Biochemist: The target is a DUF2513 domain-containing protein from Alteromonadaceae: MRIDLAYLKELLSEFLNAETAHISVVKLQDNGFPISSAENPEYLDEKFVFHMQILMDNRLISDRNLHLSDLDSIGITMGISGPPLIIDKDIRLTQAGHDFANALDKQEVFEKLKTEFKDAPFKVVFDGSQKLLQHYFKKKLNDILDE

The starting design is an 88-residue minibinder: QFRKRGLARARPEREDGSAVAYHWDAGNGLSARVYVDPEDRDERAAQRFLLRIFQEARRLRSDDEVRAFRRRMRAEARREGFEVEFEQ

Predicted starting complex, target first:
Amino acid sequence: MRIDLAYLKELLSEFLNAETAHISVVKLQDNGFPISSAENPEYLDEKFVFHMQILMDNRLISDRNLHLSDLDSIGITMGISGPPLIIDKDIRLTQAGHDFANALDKQEVFEKLKTEFKDAPFKVVFDGSQKLLQHYFKKKLNDILDE
Amino acid sequence: QFRKRGLARARPEREDGSAVAYHWDAGNGLSARVYVDPEDRDERAAQRFLLRIFQEARRLRSDDEVRAFRRRMRAEARREGFEVEFEQ
């Protein structure tokens, strides 16, 4: 499965739009974000689990104590077989997670990432997002100072 | 009757602010709390034990099986160093 930037944008928006610093997998589901499999609702959506793992691997999300090690840390409890159990555990964006989420939230930045960084390694996509975001805010600052 | 379709969900509960319990309800009169000693920081083992309770509970078909299951799970939990409570 490939990383889907549009999916990450929507997923990270749930954290940005939360009124609290922490959210949980249970809260994501309660907000209407699709976390269960359409074909088998007792199971997790594979795209969801994959992208949560990508966020963890890149330290864009963390548990309350900033000690992220596995899916159990964020309330996703899976055995070798059978349906999983989700637990209402606190998850937050790290600073890097906020930076990336904010970049994807700017439509101009997001569109350039999708077209110019197709198939690029995630580190390259992340670094590109930060440069594009800096350019966006530099342009916005110039507009404010000229008015 | 067991819980209807959908992801099984549990929530942490804090007693006096020092202990965490995970509570899950099967929906057939079986519910469980797995207690985690905050000094023992092995919350993963407790979460995974609750998963086992949930997955095995789905296969229970009689009151006799439920009673035997409760005894077995309580004994297994104690050997692993934590406590389980069954409500009802």

How does it sit?

Structural biologist: Every structure and outcome here is a computed prediction, untested by experiment. A binder loop pairs backbones with target Ile86 and Asp88, while its Leu7 nestles among target Ile35, Leu44 and Ile86. The binder's first helix covers the target loop from Thr77 to Ile87.

Biochemist: Binder Ala8 pairs with target Ile86, and Tyr22, in the second strand, rests on target Ile87. Does Ala8Arg/Tyr22Lys hold on as well as the start?

Structural biologist: No, it is predicted to hold far less well. No reliable pose emerges, so contacts cannot explain the loss.

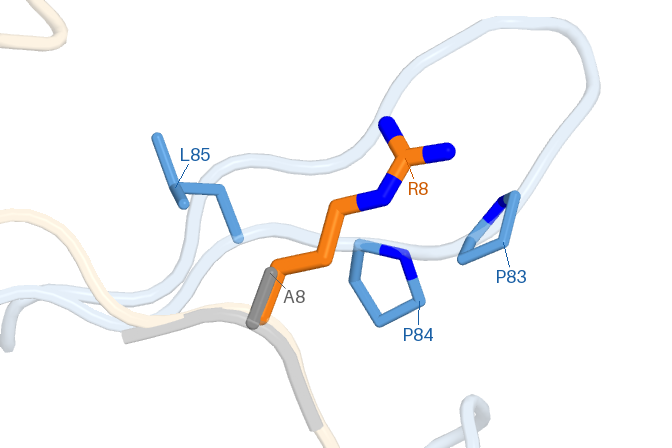
Ala8Arg beside target Pro83, Pro84 and Leu85, with the old side chain gray, the new orange and target residues blue. Each close-up shows one of several predicted models, with close polar atoms joined by dashes; the text follows the consensus of the predictions, so the two can differ.

Biochemist: Binder Gly6 grazes target Pro41, and helical Gln55 hydrogen-bonds to the target backbone at Ser81 and Pro83. What verdict would you give Gly6Asp/Gln55Arg?

Structural biologist: Unfavourable; predicted binding goes down. Asp6 stays peripheral, and Arg55 keeps those bonds and adds target Gly82. Losses elsewhere, including binder Arg9 against target Ile86, may outweigh that.

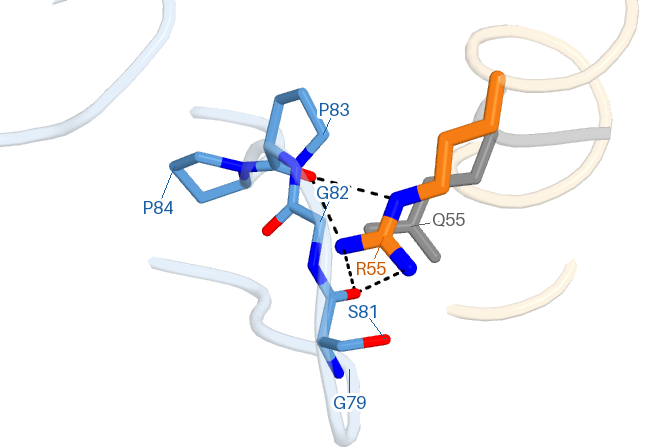
Gln55Arg with target Ser81, Gly82 and Pro83.

Biochemist: In the helix, Gln47 hydrogen-bonds to target Asp72, Thr77 and Lys89, and Leu50 meets target Leu85. Is Gln47Lys/Leu50Asn worse than the start?

Structural biologist: Yes, it is predicted to be far worse. Lys47 loses those bonds and sits near target Lys89, while Asn50 scarcely reaches Leu85. Charge repulsion and lost hydrophobic contact may both contribute.

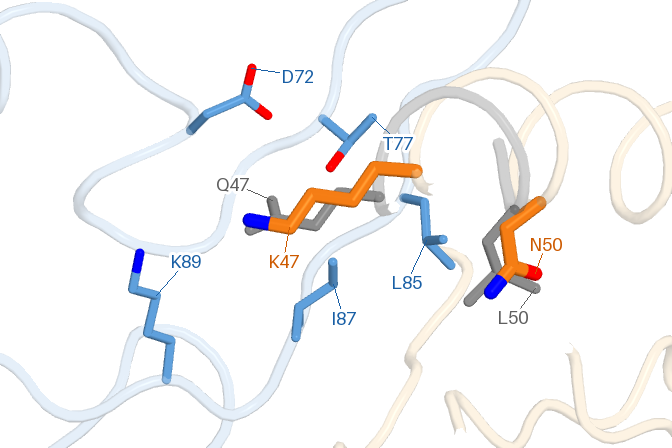
Gln47Lys/Leu50Asn with target Asp72, Thr77, Leu85 and Lys89.

Biochemist: Binder Ala10 touches target Leu85 and pairs with Ile86 and Asp88; binder Leu51 covers target Thr77, Met78 and Pro84. What is the impact of Ala10Glu/Leu51Asp?

Structural biologist: Computed binding strength decreases sharply, with no dependable pose. Burying carboxylates against this largely nonpolar surface is probably costly.

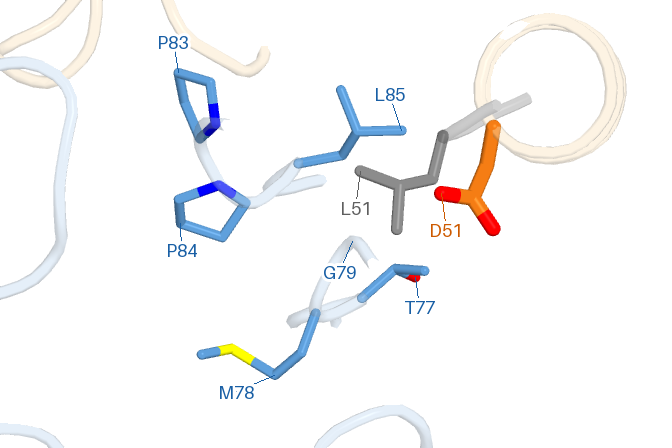
Leu51Asp with target Thr77, Met78 and Pro84.

Biochemist: Binder Arg5 brushes target Glu42, while helical Arg48 forms a salt bridge with target Asp72 and bonds to Met78's backbone. How does binding shift, if at all, with Arg5Phe/Arg48Asp?

Structural biologist: It shifts downward in the model. Phe5 stays marginal, and Asp48 loses both interactions. An acid probably suits the neighbourhood of Asp72 poorly.

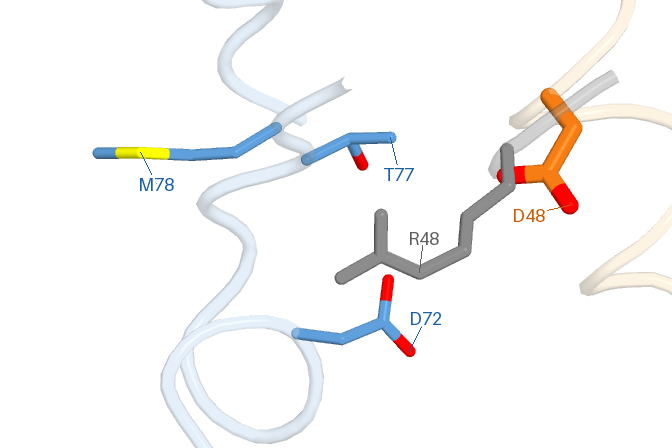
Arg48Asp with target Asp72, Thr77 and Met78.

Biochemist: Binder Gly6 lies at the rim, and Leu7 fills the target's Ile35, Leu44 and Ile86 pocket. Does Gly6Ala/Leu7Ile hold on as well as before?

Structural biologist: Yes, about as well, by prediction. Ile7 keeps the same contacts, suggesting the pocket accepts a similar aliphatic side chain. The start remains the best design so far.

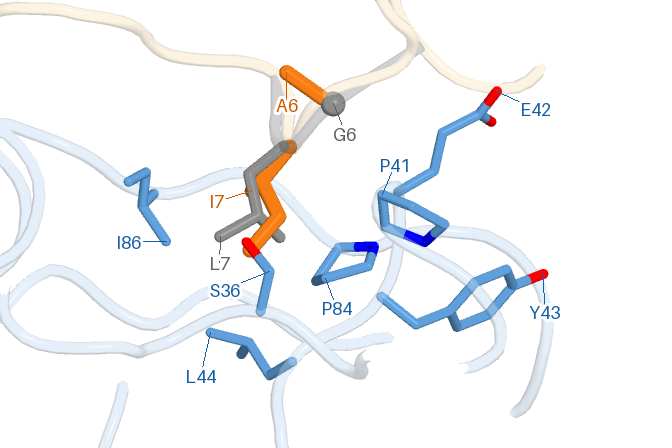
Gly6Ala/Leu7Ile with target Pro41, Leu44 and Ile86.

Biochemist: Near Leu7 and its pocket, binder Arg9 bridges to target Asp30 and leans on Ile86. Your verdict on Leu7Tyr/Arg9Tyr?

Structural biologist: Unfavourable; modelled binding goes down. Tyr7 bonds to target Gln29 but leaves Ser36, Tyr43 and Leu44, perhaps being too bulky. Tyr9 meets target Val26 but cannot supply the salt bridge.

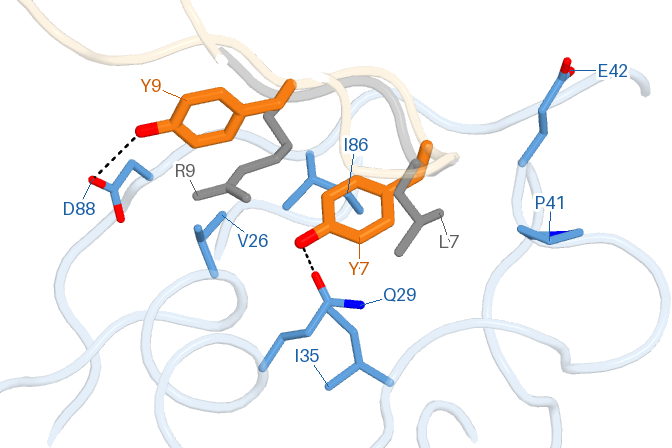
Leu7Tyr/Arg9Tyr with target Val26, Gln29 and Ile35.

Biochemist: Binder Arg5 only skims target Glu42, and helical Arg52 has no lasting contact. Is Arg5Thr/Arg52Glu worse than the best design so far?

Structural biologist: No, it is predicted to be better, and both replacements carry forward. Neither new residue engages the target, though binder Arg9 gains target Val26. The contacts explain little; reducing the binder's positive charge might help.

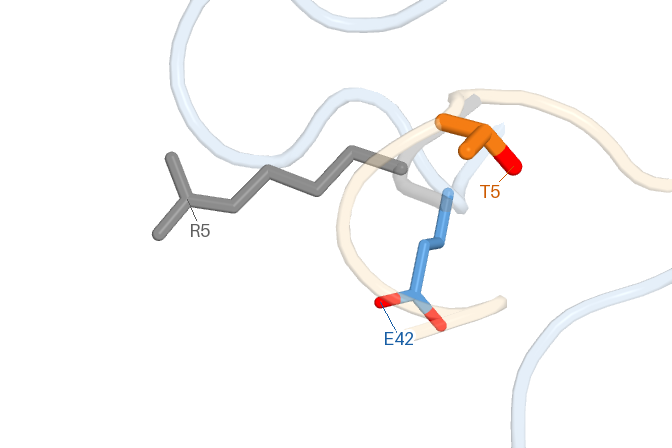
Arg5Thr with target Glu42.

Biochemist: Binder Arg9 now reaches target Val26, Gln29, Asp30 and Ile86, and Ala10 still pairs with the target backbone. What impact does Arg9His/Ala10Arg have?

Structural biologist: Predicted binding strength decreases greatly. His9 hardly makes contact, Arg10 lies against target Lys89, and the pose moves. Binder Gly6 and Ala8 now pair with target Ile86 and Asp88, suggesting a slipped register that pulls Leu7 partly from its pocket.

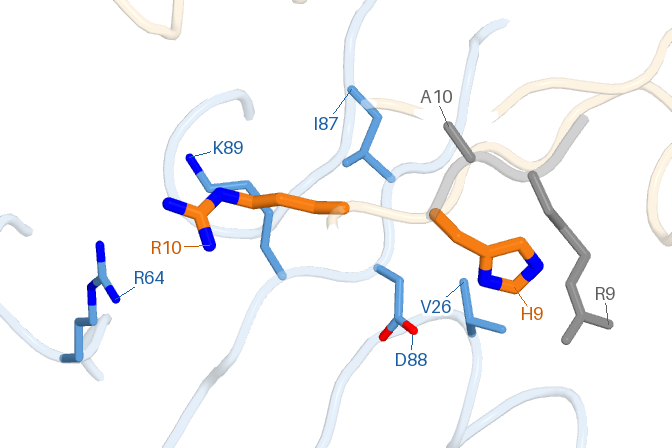
Arg9His/Ala10Arg near target Val26, Asp88 and Lys89, with the old binder laid onto the new pose.

Biochemist: Binder Ala8 bonds through its backbone to target Ile86, and Leu50 rests on target Leu85. How does binding shift, if at all, with Ala8Val/Leu50Ala?

Structural biologist: It shifts far downward in the prediction. Val8 keeps the pairing and touches Leu85, but Ala50 falls short of it. Lost leucine bulk is a plausible cause, though the effects cannot be separated.

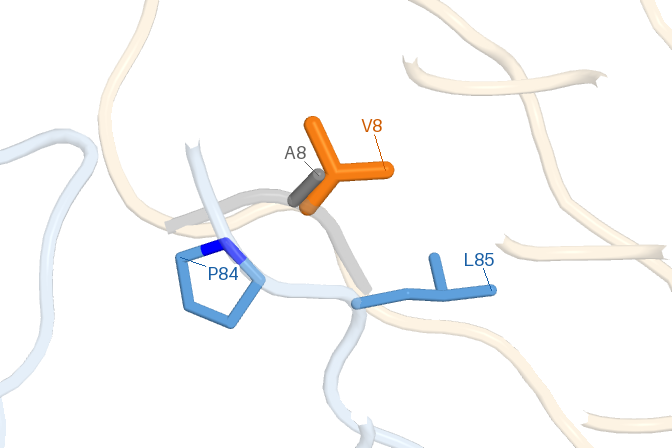
Ala8Val with target Pro84 and Leu85.

Biochemist: Ala8Lys/Phe54Gly changes that same backbone-paired alanine and a helix residue lying on target Pro83. Does this variant hold on as well?

Structural biologist: No, it is expected to hold much less well. Lys8 keeps the pairing, but Gly54 offers no contact. Removing the ring probably uncovers Pro83, and glycine may loosen the helix.

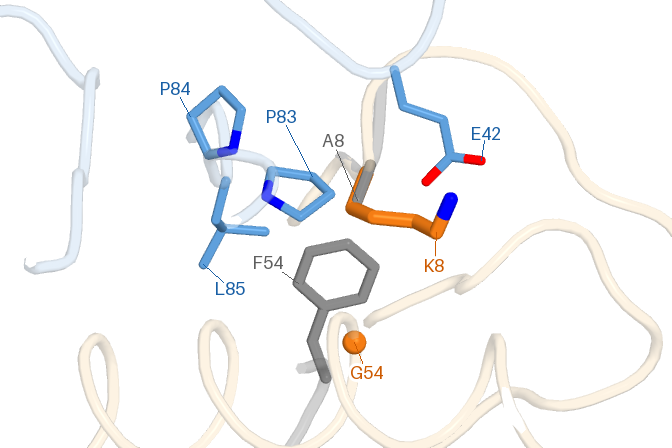
Ala8Lys/Phe54Gly with target Pro83, Pro84 and Leu85.

Biochemist: With binder Ala8 paired to target Ile86, and Gln47 touching target Ile87 and bonding to Lys89, what is your verdict on Ala8Glu/Gln47Lys?

Structural biologist: Very unfavourable; computed binding drops steeply. Glu8 keeps its pairing and meets target Leu85. Lys47 bridges to target Asp72, but binder Arg48 loses that partner, and target Lys89 again lies close enough that repulsion is likely.

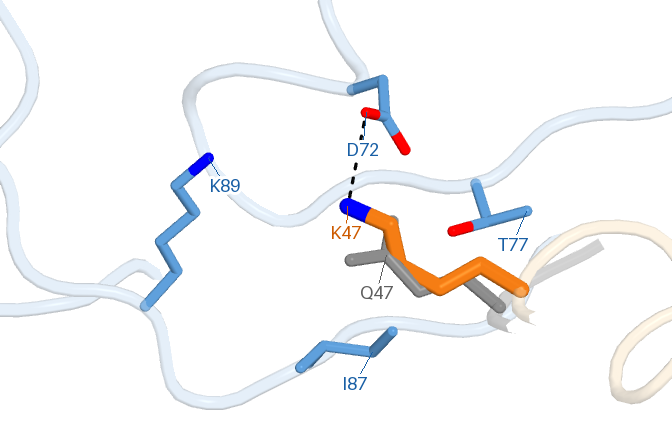
Gln47Lys with target Asp72, Ile87 and Lys89.

Biochemist: Binder Lys4 grazes target Glu42, and Arg14, in the first strand, grazes target Asp88. Is Lys4His/Arg14Lys worse than the best design so far?

Structural biologist: Yes, it is predicted to be worse. His4 stays marginal, Lys14 loses touch, and binder Arg9 leaves target Val26. Such small changes offer no clear explanation.

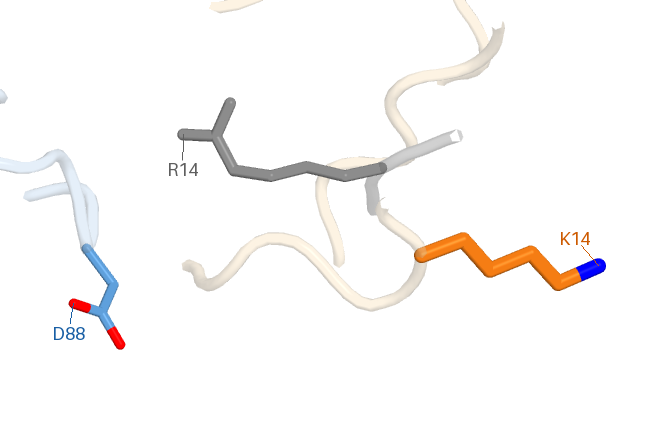
Arg14Lys with target Asp88.

Biochemist: Binder Arg9 bridges to target Asp30, and Ala10 pairs with target Ile86 and Asp88. Identify the impact of Arg9Gln/Ala10Pro.

Structural biologist: Modelled binding strength decreases drastically, leaving no trustworthy pose. Proline lacks the amide hydrogen used in backbone pairing, and glutamine lacks arginine's charge; either could matter.

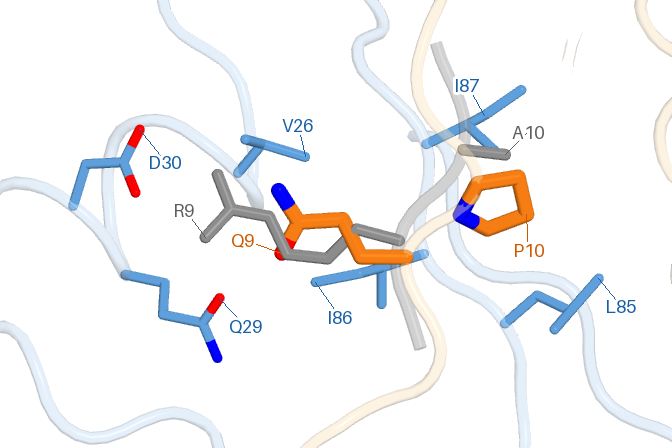
Arg9Gln/Ala10Pro with target Asp30, Leu85 and Ile86.

Biochemist: Ala8Arg/Tyr22Asn alters the binder's partners for target Ile86 and Ile87. Does binding shift?

Structural biologist: It shifts far downward in the model, without a credible pose. Both variants with Arg8 also remove Tyr22, so crowding in the loop and lost aromatic contact remain equally possible.

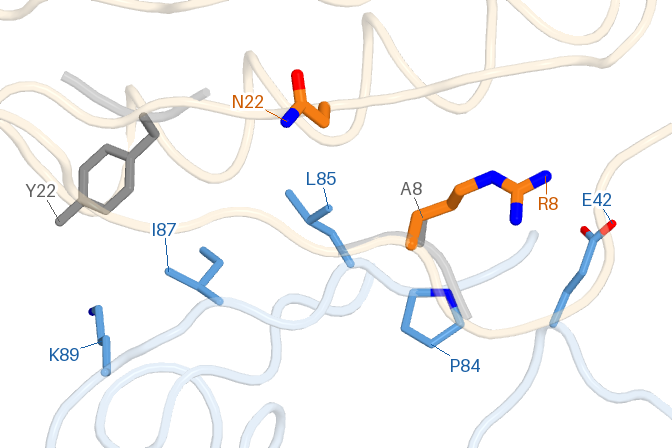
Ala8Arg/Tyr22Asn with target Pro84, Leu85 and Ile87.

Biochemist: Binder Leu7 occupies its pocket, and Arg9 holds target Gln29 and Asp30. Does Leu7Gln/Arg9Val hold on as well as before?

Structural biologist: No, its predicted hold is far weaker. Gln7 hydrogen-bonds to target Ser36, Pro41 and Tyr43, while Val9 retains only target Val26. Those bonds probably cannot repay burying a polar group and losing the salt bridge.

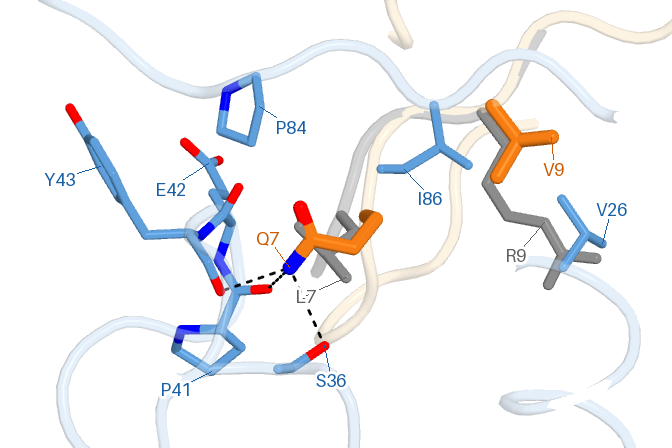
Leu7Gln/Arg9Val with target Val26, Ser36, Pro41 and Tyr43.

Biochemist: Pro12, in the binder's first strand, rests on target Asp88, and helical Arg44 bridges to target Asp70 and Asp72. Your verdict on Pro12Glu/Arg44Gly?

Structural biologist: Favourable; predicted binding goes up, and both replacements carry forward. Gly44 gives up those bridges, but Glu12 forms others with target Arg64 and Lys89, and its backbone bonds to Asp88. Removing proline frees an amide hydrogen, which may extend the loop's bonding into the strand.

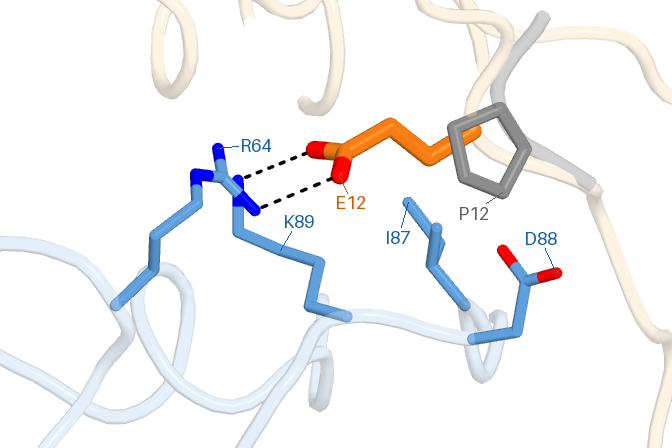
Pro12Glu with target Arg64, Asp88 and Lys89.

Biochemist: Binder Asp16 sits in a loop without steady contact, while Leu51 covers target Thr77, Met78, Pro84 and Leu85. Is Asp16Ala/Leu51Ala worse than the best design so far?

Structural biologist: Yes, far worse in the prediction. Ala16 remains uninvolved, and Ala51 only skims Thr77 and Leu85, probably leaving a hollow in the interface.

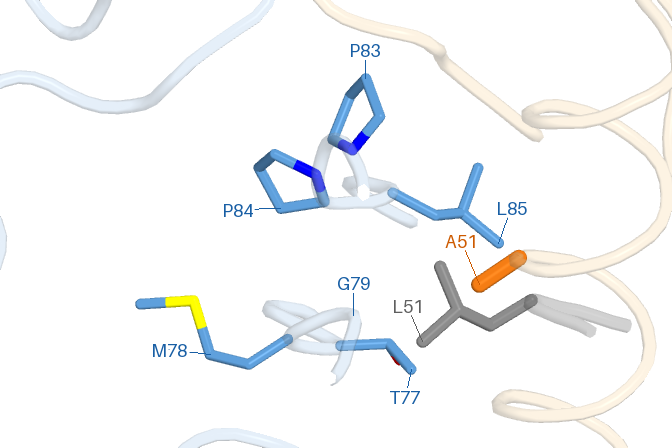
Leu51Ala with target Thr77, Met78, Pro84 and Leu85.

Biochemist: Binder Lys4 now lies against target Glu42, and Glu12 bridges to target Arg64 and Lys89. What is the impact of Lys4Phe/Glu12Arg?

Structural biologist: Computed binding strength is essentially unaffected, and the variant is not kept. Phe4 only brushes Glu42. Arg12 loses the bridges but rests on Lys89 and keeps the backbone bond to target Asp88, suggesting that backbone matters more than charge here.

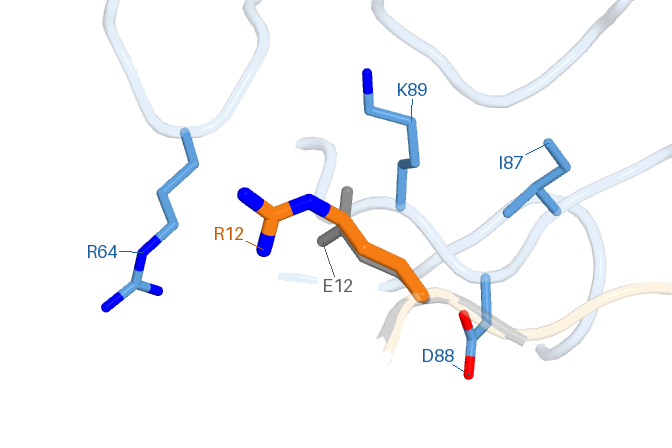
Glu12Arg with target Arg64, Asp88 and Lys89.

Biochemist: Which design is best overall?

Structural biologist: Arg5Thr/Pro12Glu/Arg44Gly/Arg52Glu, predicted to bind far better than the start, with a confidently modelled interface: QFRKTGLARAREEREDGSAVAYHWDAGNGLSARVYVDPEDRDEGAAQRFLLEIFQEARRLRSDDEVRAFRRRMRAEARREGFEVEFEQ

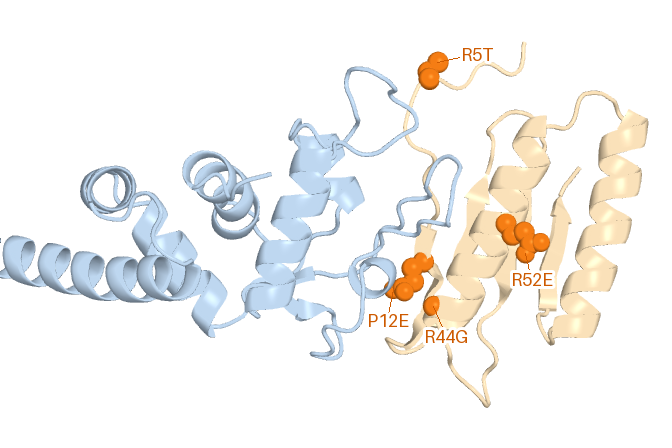
The final complex, with the target pale blue, the binder pale orange and side chains that differ from the start as orange spheres.

Biochemist: What does this target want from a binder?

Structural biologist: The predictions favour a binder loop and strand bonded along target Ile86 to Asp88, with alanines at 8 and 10 and a free backbone amide at 12. Position 7 suits leucine or isoleucine for the hydrophobic pocket, and position 9 an arginine reaching target Asp30.

On the binder helix, they favour large hydrophobic side chains at 50, 51 and 54 over target Met78 and Pro83 to Leu85, neutral glutamines at 47 and 55, and Arg48 facing target Asp72. Binder Tyr22 covers target Ile87, whereas the arginines at 5, 44 and 52 appear dispensable.

They disfavour shrinking the hydrophobic residues or making them polar, putting lysine at 47 beside target Lys89, and placing bulk, charge or proline in place of the paired alanines. Because the replacements come in pairs, each preference at a single position remains an inference.